Side-chain changes in a minibinder for L-2,4-diaminobutyric acid acetyltransferase

The target is bacterial L-2,4-diaminobutyric acid acetyltransferase.

Target sequence: MSKKENQYLHKQISFRSPTSYDATTMQLLAVDSKVLSVHDTYYYALMARHFEETCVIAECEGIPCGYVTAYIPPGQPDTLFIWQVGVARKFQGKGVGRSMLLSLLNAVRPDFLEATISPDNQASIGLFRSVAKFFAAEHTFSEKPFFTAEDLGAAEAVEHLMHIGPFTFINKN

Starting binder sequence: GIKYKGDIEKADKGLKKVIEDIIKEIGEEKVEIVRIWKPNEDEYSVLIKKKNGEEVLLLVLKIN

Computed backbone of the complex, before any changes:
Amino acid sequence: MSKKENQYLHKQISFRSPTSYDATTMQLLAVDSKVLSVHDTYYYALMARHFEETCVIAECEGIPCGYVTAYIPPGQPDTLFIWQVGVARKFQGKGVGRSMLLSLLNAVRPDFLEATISPDNQASIGLFRSVAKFFAAEHTFSEKPFFTAEDLGAAEAVEHLMHIGPFTFINKN
Amino acid sequence: GIKYKGDIEKADKGLKKVIEDIIKEIGEEKVEIVRIWKPNEDEYSVLIKKKNGEEVLLLVLKIN
């Protein structure tokens, strides 16, 4: 009859911009995620140094647990293009990926969010669709490849375009 | 006061206590509970939106 009160511990996930000192950490997170292509540290260092305002590091108690590399294409200044979303395996399925994207969208406030995703990557497709749903924004996942296997030099390297938007943000003028 | 919005009715009293303590720690008078969900039996994920639009993700672990 008597029931013990539930007891909880909590951990806060925080977000910050990367620096080039985070390059190795982002690469290790890509490895640990088990679902991403792993780039050379040069890529992560460059993204952190030149595109810091469109990239993010998620931390749990000061320890990095996720990252996003992203940029605004020069020919599409209204669009935030997501290159990689990496989440440490221990932290997957807990909302970290979505929260990193929400943090970026609130900071950058683009009209559109885009990413290329392999059709086999249902986790990423679901992630981006959940972002669209959160903002009540329209989305499409292209029927034709955005990048073909020939473009990427590998038989399994086919990427389709996820396009989300336009977003509506509360304007604080 | 604290403004609750979203899936707050899924939270038991212990979880609500933790959320209230965290809000007190971050010094906000008003927050929005955007979403609460259970990734597994022993965990909750809690997404909070601060007044300035900043979002805070809490990972809450049941220990009993």
């Amino acid at each position: 009859m008597s029931k013990k009160e539930n007891q909880y511990l909590h951990k806060q996930i925080s977000f910050r911009s990367p620096t080039s000192y985070d390059a190795t950490t982002m690469q290790l997170l890509a490895v640990d995620s088990k679902v991403l292509s792993v780039h050379d540290t040069y890529y992560y260092a460059l993204m952190a140094r030149h595109f810091e305002e469109t990239c993010v590091i998620a931390e749990c108690e000061g320890i990095p647990c996720g990252y996003v590399t992203a940029y605004i294409p020069p020919g599409q200044p209204d669009t935030l293009f997501i290159w990689q979303v990496g989440v440490a395996r221990k932290f997957q399925g807990k909302g970290v990926g979505r929260s990193m994207l929400l943090s970026l969208l609130n900071a950058v406030r683009p009209d559109f969010l885009e990413a290329t995703i392999s059709p086999d990557n249902q986790a990423s497709i679901g992630l981006f669709r959940s972002v669209a749903k959160f903002f009540a924004a329209e989305h499409t996942f292209s029927e034709k490849p955005f990048f073909t296997a020939e473009d990427l030099g590998a038989a399994e390297a086919v990427e389709h375009l996820m396009h989300i938007g336009p977003f509506t943000f509360i304007n604080k003028n | 006061g604290i403004k609750y919005k979203g899936d707050i009715e899924k939270a038991d009293k212990g979880l609500k206590k933790v959320i209230e303590d965290i809000i007190k720690e971050i010094g906000e008078e008003k927050v929005e509970i955007v979403r609460i969900w259970k990734p597994n039996e022993d965990e909750y994920s809690v997404l909070i939106k601060k007044k300035n639009g900043e979002e805070v993700l809490l990972l809450v672990l049941k220990i009993n």

Every structure here is computed, and every statement about binding is inferred from those models rather than measured.

Q: What does E55M, in the fourth strand of the starting binder, do?

A: It brings a large predicted gain. The glutamate touches target L102, whereas methionine lies against target F15, S103 and N106. Binder L47 also gains contact with target S99 and L102, though some contacts elsewhere drop away. A flexible, nonpolar side chain probably suits this partly greasy patch better than a charge, which is costly to shield from water. This variant becomes the baseline.

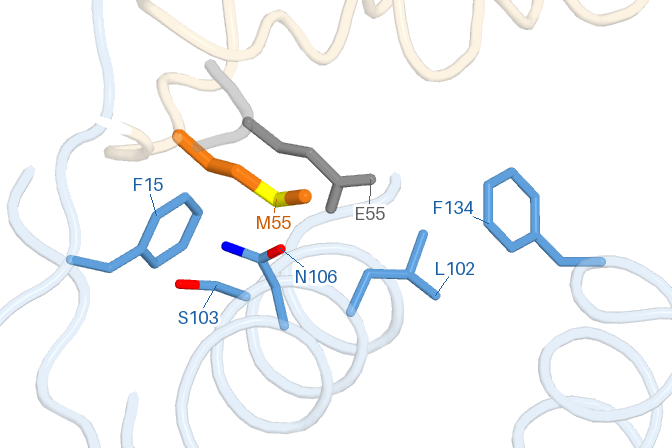
E55M with target F15, L102, S103, N106 and F134, showing the old side chain in gray, the new one in orange and target residues in blue. These views use one predicted model apiece and draw its polar contacts as dashes; the discussion ignores those that don't recur across predictions.

Q: How does I22V, in the binder's first helix, fare?

A: It is predicted to bind better. Both side chains rest against target H10, but with valine in place, binder V18 regains contact with H10, binder V56 returns to target Q12, and binder E25 forms a hydrogen bond to Q12. The smaller side chain may let the helix settle more comfortably against the target. I22V joins the baseline.

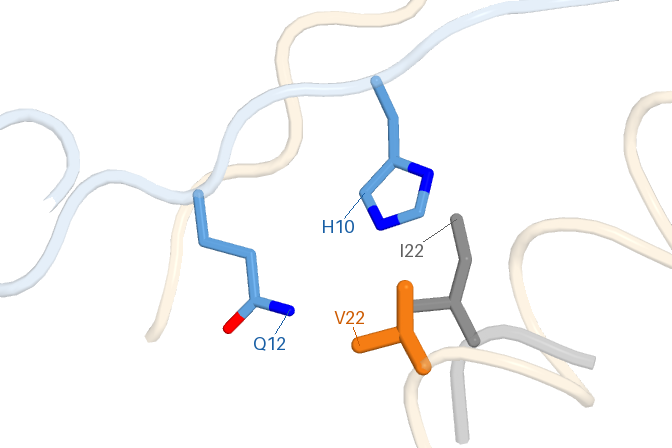
I22V beside target H10 and Q12.

Q: What happens with V56L, in the binder's fourth strand?

A: The prediction stays about level. Leucine keeps valine's contact with target Q12 and extends to target S14, while binder L57 loses touch with target S99. Extra hydrocarbon against these polar residues seems to offer little, and the baseline keeps V56.

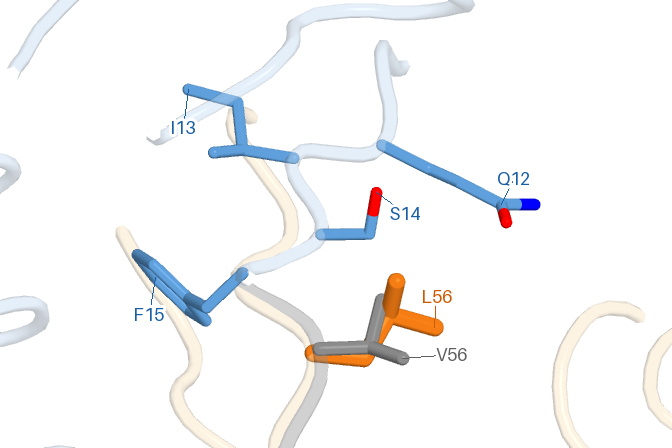
V56L with target Q12, I13, S14 and F15.

Q: And L15M, in the binder's first helix?

A: This variant is predicted to bind more weakly. Leucine and methionine both only graze target Y8, so the local contacts do not explain the result. Farther away, binder N64 loses its hydrogen bonds to the backbone of target E5 and Q7, which may reflect a shift in how the binder sits. L15 stays.

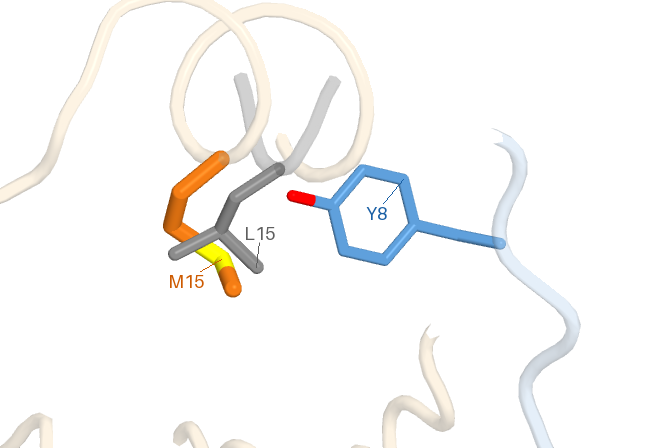
L15M near target Y8.

Q: What is the effect of I63T, in the loop that ends the binder?

A: Predicted binding is essentially unchanged. Threonine preserves the backbone hydrogen bond with target Q7 and the contact with target L9, and trades isoleucine's packing against Q7 for another hydrogen bond to that residue's backbone. The exchange appears to be roughly even. The baseline retains I63.

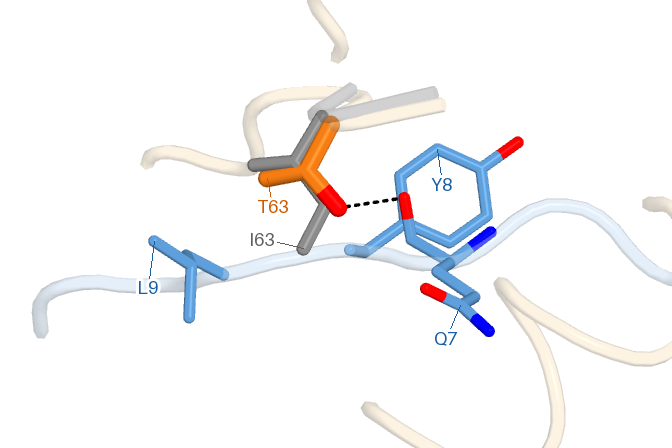
I63T alongside target Q7, Y8 and L9.

Q: How does K62R, in the binder's fourth strand, compare with the baseline?

A: It is about as likely to bind, by the model. Arginine keeps the positive charge and lies against target N6 and Y8 as lysine does, but lacks lysine's hydrogen bond to N6. That bond may be worth little, since water can often satisfy the same groups. K62 remains.

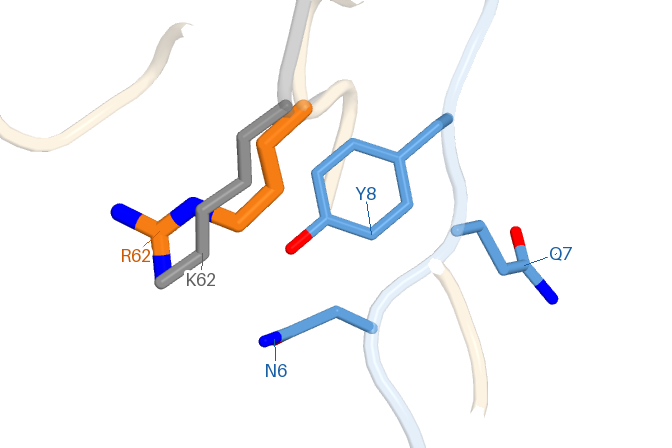
K62R with target N6, Q7 and Y8.

Q: What follows from E43V, in the binder's third strand?

A: The variant comes out behind in the prediction. Glutamate forms a salt bridge with target K94. Valine still touches that lysine but cannot pair with its charge, and other contacts are both gained and lost. The missing salt bridge is the likeliest cause, and the baseline keeps E43.

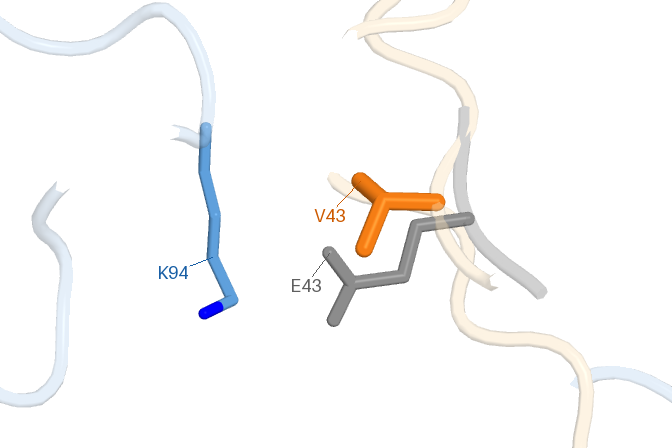
E43V next to target K94.

Q: What does the model make of L57R, in the binder's fourth strand?

A: It predicts a large loss. Leucine makes a backbone hydrogen bond with target I13 and nestles among target I13, F15, V96 and S99. With arginine, the model cannot place the binder reliably, so there are no new contacts to read. A long, charged side chain probably cannot be accommodated in this mostly hydrophobic site. The change is dropped.

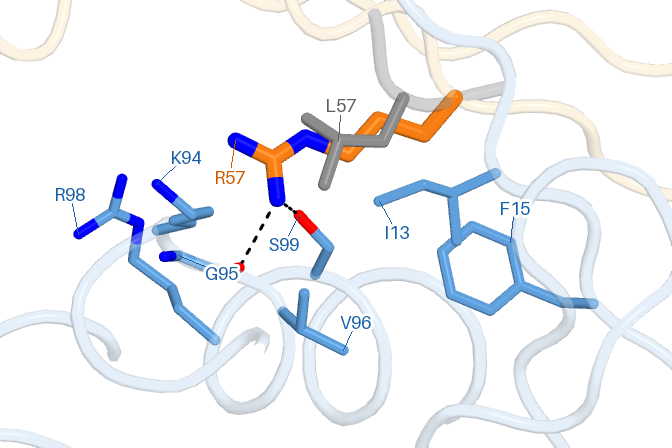
L57R with target I13, F15, K94, G95, V96, R98 and S99.

Q: How about L61E, farther along the same binder strand?

A: It makes no clear difference to predicted binding. Either residue meets the target through a backbone hydrogen bond with target L9. Because that bond uses main-chain atoms, the position can apparently take a charged side chain as readily as a nonpolar one. L61 stays in the baseline.

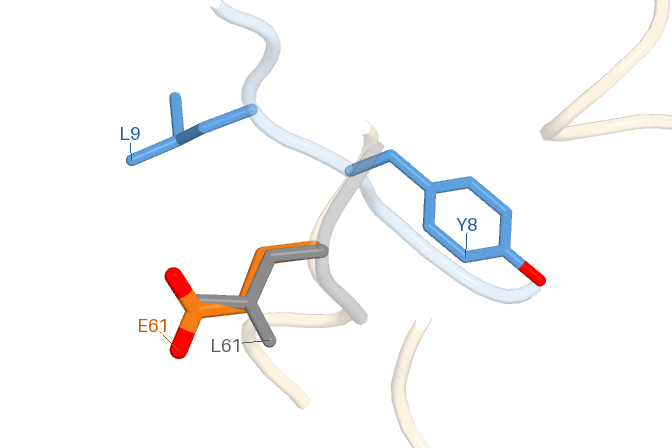
L61E beside target Y8 and L9.

Q: What happens when the binder carries L57A?

A: It is predicted to bind worse. Alanine keeps the backbone bond with target I13 and still touches target F15, but gives up leucine's packing against target I13, V96 and S99. Binder L59 picks up a contact with V96. Set beside L57R, this suggests that underfilling the site is costly, though less so than forcing a bulky charge into it. L57 is retained.

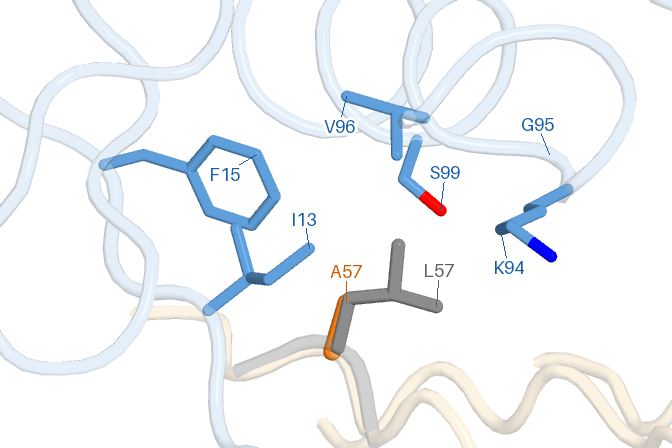
L57A with target I13, F15, K94, G95, V96 and S99.

Q: Where does K62Q, in the fourth strand, leave the binder?

A: It comes out even in the prediction. Like lysine, glutamine hydrogen-bonds to target N6 and rests against N6 and Y8. New contacts elsewhere, including binder I2 with target F135, bring no evident advantage. Lysine, arginine and glutamine all fare alike, so a positive charge seems unnecessary here. The baseline is unchanged.

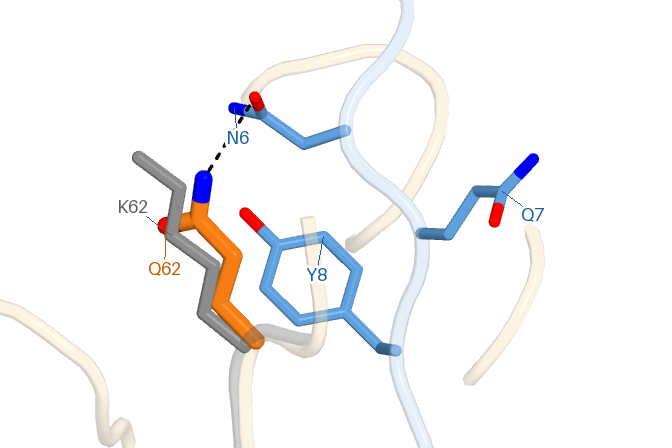
K62Q near target N6, Q7 and Y8.

Q: What do R35H and K49I, in the binder's second and third strands, do together?

A: The pair is predicted to bind more tightly. Histidine keeps arginine's contact with target F134. Binder K49 sits close to target R109, another positive charge, whereas isoleucine is neutral and just brushes F134. Elsewhere, binder M55 gains target L102 and binder V60 gains target H10, while the hydrogen bond from binder E25 to target Q12 is among the contacts lost. Relief of charge repulsion is a plausible reason for the result, but neither change is tested alone, so neither can take the credit. Both enter the baseline.

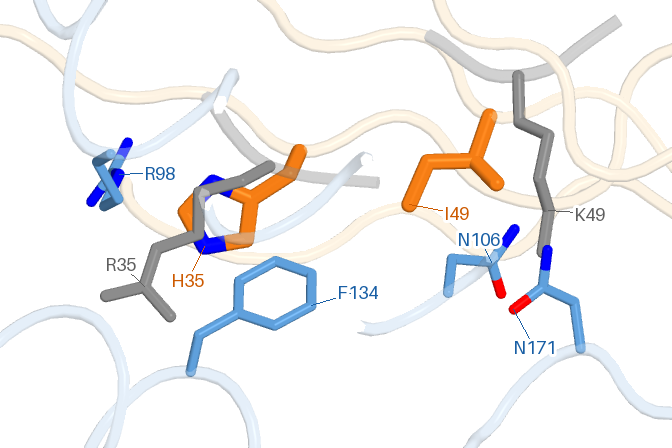
R35H and K49I with target R98, N106, F134 and N171.

Q: What comes of combining M55I and L58W in the binder's fourth strand?

A: This variant is far less likely to bind, by the model. Isoleucine touches the same target residues as methionine: F15, L102, S103 and N106. At binder position 58, leucine meets target Q12, while tryptophan spreads across target H10, K11 and Q12. Binder V22 loses H10, and binder W37 loses target R98. The large ring may crowd the binder's helix, or the branched isoleucine may fit its patch poorly; the two effects cannot be separated. Neither change is kept.

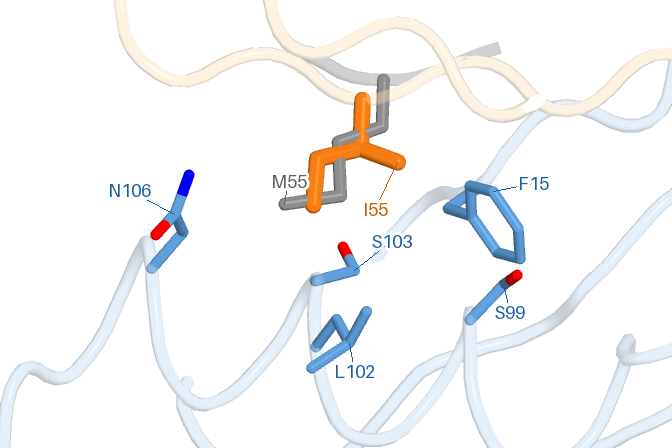
M55I with target F15, S99, L102, S103 and N106.

Q: How does N52E, in a binder loop, turn out?

A: It falls far behind in the prediction. Neither asparagine nor glutamate holds a consistent contact with the target, so nothing local accounts for a loss this large. At the binder's tail, N64 loses its contact with target N6 and its hydrogen bonds to the backbone of target E5 and Q7. Asparagine adopts turn conformations that most residues find difficult, so an altered loop shape is one possibility. N52 stays.

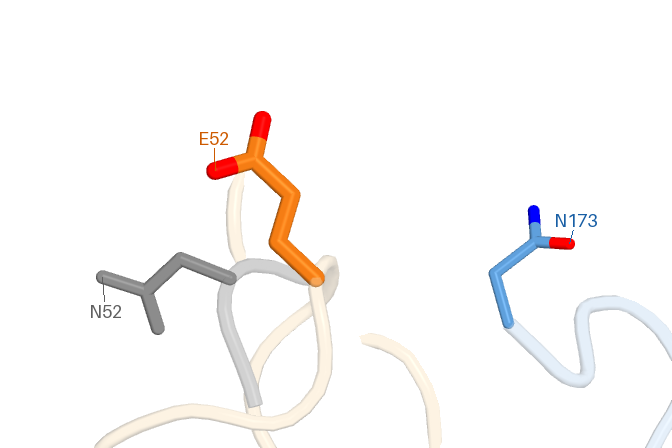
N52E and target N173.

Q: What is the result of L47F, in the binder's third strand?

A: It is a predicted loss. Leucine touches target L102, and phenylalanine adds target F15 and S99. At the other end of the interface, however, binder D12 loses its hydrogen bond to target N6, binder Y44 leaves target Y8, and binder N64 loses its bond to the backbone of target E5. The ring may act as a wedge, widening local contact at the expense of the overall fit. The baseline keeps L47.

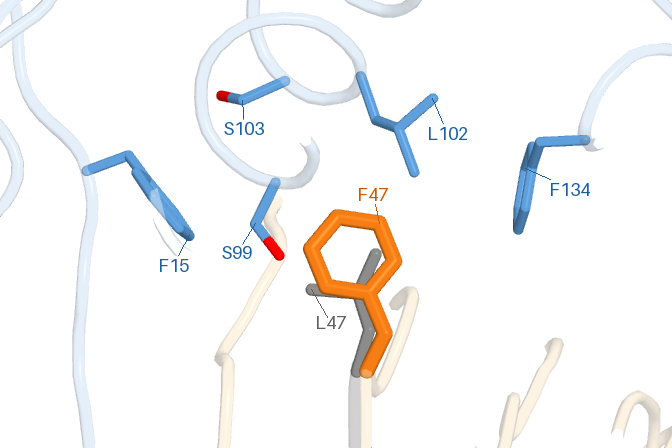
L47F with target F15, S99, L102, S103 and F134.

Q: How does V56L behave now that the binder also carries H35 and I49?

A: Once again, predicted binding holds steady. Valine and leucine both lie against target Q12, and binder W37 loses contact with target R98. A similar result in both backgrounds suggests that either side chain serves here. V56 remains.

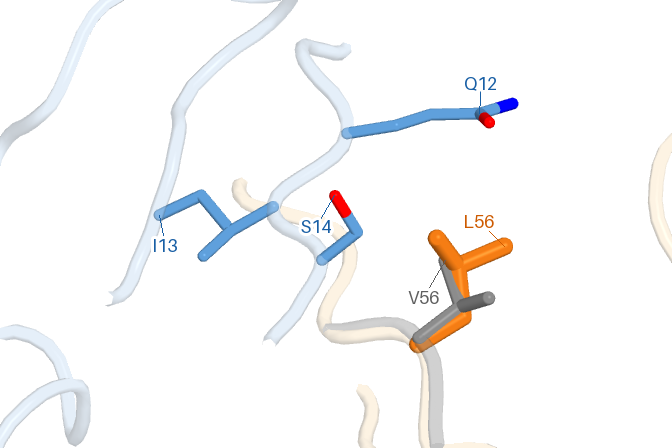
V56L beside target Q12, I13 and S14.

Q: What does I33V do in the binder's second strand?

A: It gives neither a predicted gain nor a predicted loss. Isoleucine only skims target I170, and the shorter valine has no lasting contact with the target. So faint a touch probably contributes little. The baseline keeps I33.

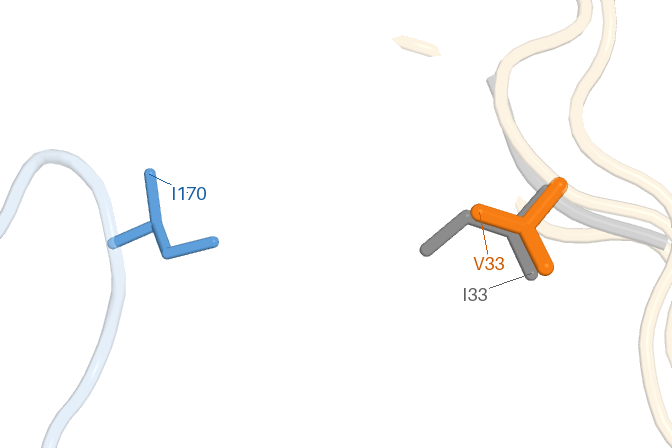
I33V near target I170.

Q: And E32D, at the neighboring binder position?

A: The variant is predicted to bind about as well as the baseline. Aspartate keeps the negative charge but gives up glutamate's glancing contact with target I170, and finds no stable partner on the target. This position, too, appears peripheral. E32 stays.

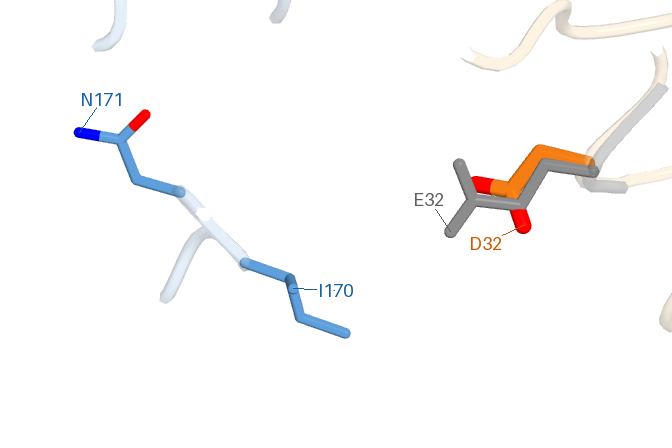
E32D with target I170 and N171.

Q: What happens with N64D, at the binder's C-terminus?

A: The prediction is much the same. Asparagine hydrogen-bonds to the backbone of target E5 and Q7 and lies against target N6 and Q7, while aspartate maintains none of these contacts. They seem dispensable, which cautions against blaming their loss for the results of L15M, N52E or L47F. N64 is retained.

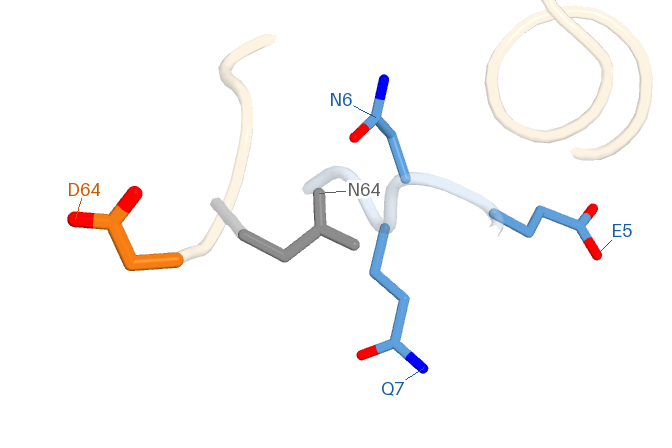
N64D alongside target E5, N6 and Q7.

The best design overall carries I22V, R35H, K49I and E55M. It is predicted to bind far better than the starting binder, and its interface is modelled with confidence.

Final binder sequence: GIKYKGDIEKADKGLKKVIEDVIKEIGEEKVEIVHIWKPNEDEYSVLIIKKNGEMVLLLVLKIN

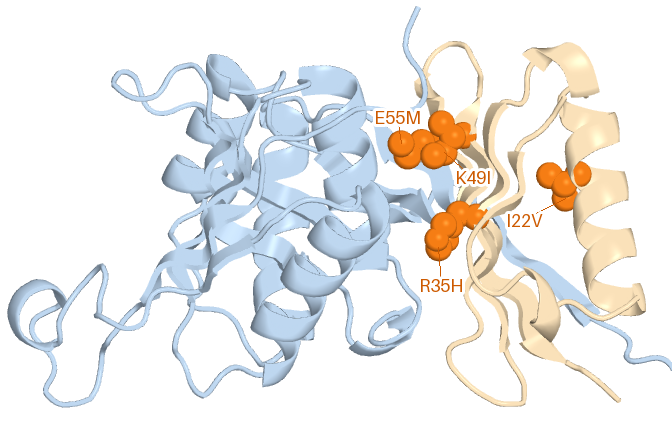
The whole final complex, with the target in pale blue, the binder in pale orange and the side chains that differ from the start as orange spheres.

The predictions favor a binder whose fourth strand and tail pair with the target's backbone, through binder L57, L59, L61 and I63 opposite target I13, K11, L9 and Q7. On that frame, the side chains with the clearest support are methionine at binder position 55, against target F15, L102, S103 and N106; leucine at 57, among target I13, F15 and V96; and glutamate at 43, paired with target K94. Around them, the model prefers valine to isoleucine at binder position 22, beside target H10, and prefers histidine at 35 with isoleucine at 49 to the positively charged pair they replace near target F134.

The same predictions argue against glutamate at binder position 55, arginine or alanine at 57, valine at 43, phenylalanine at 47, and isoleucine at 55 combined with tryptophan at 58. They also favor keeping binder L15 and N52, although these have little or no contact with the target. Binder positions 32, 33, 56 and 61 through 64 tolerate the changes tried. For this target, modelled binding seems to depend on well-fitted nonpolar side chains and compatible charges more than on touching additional residues.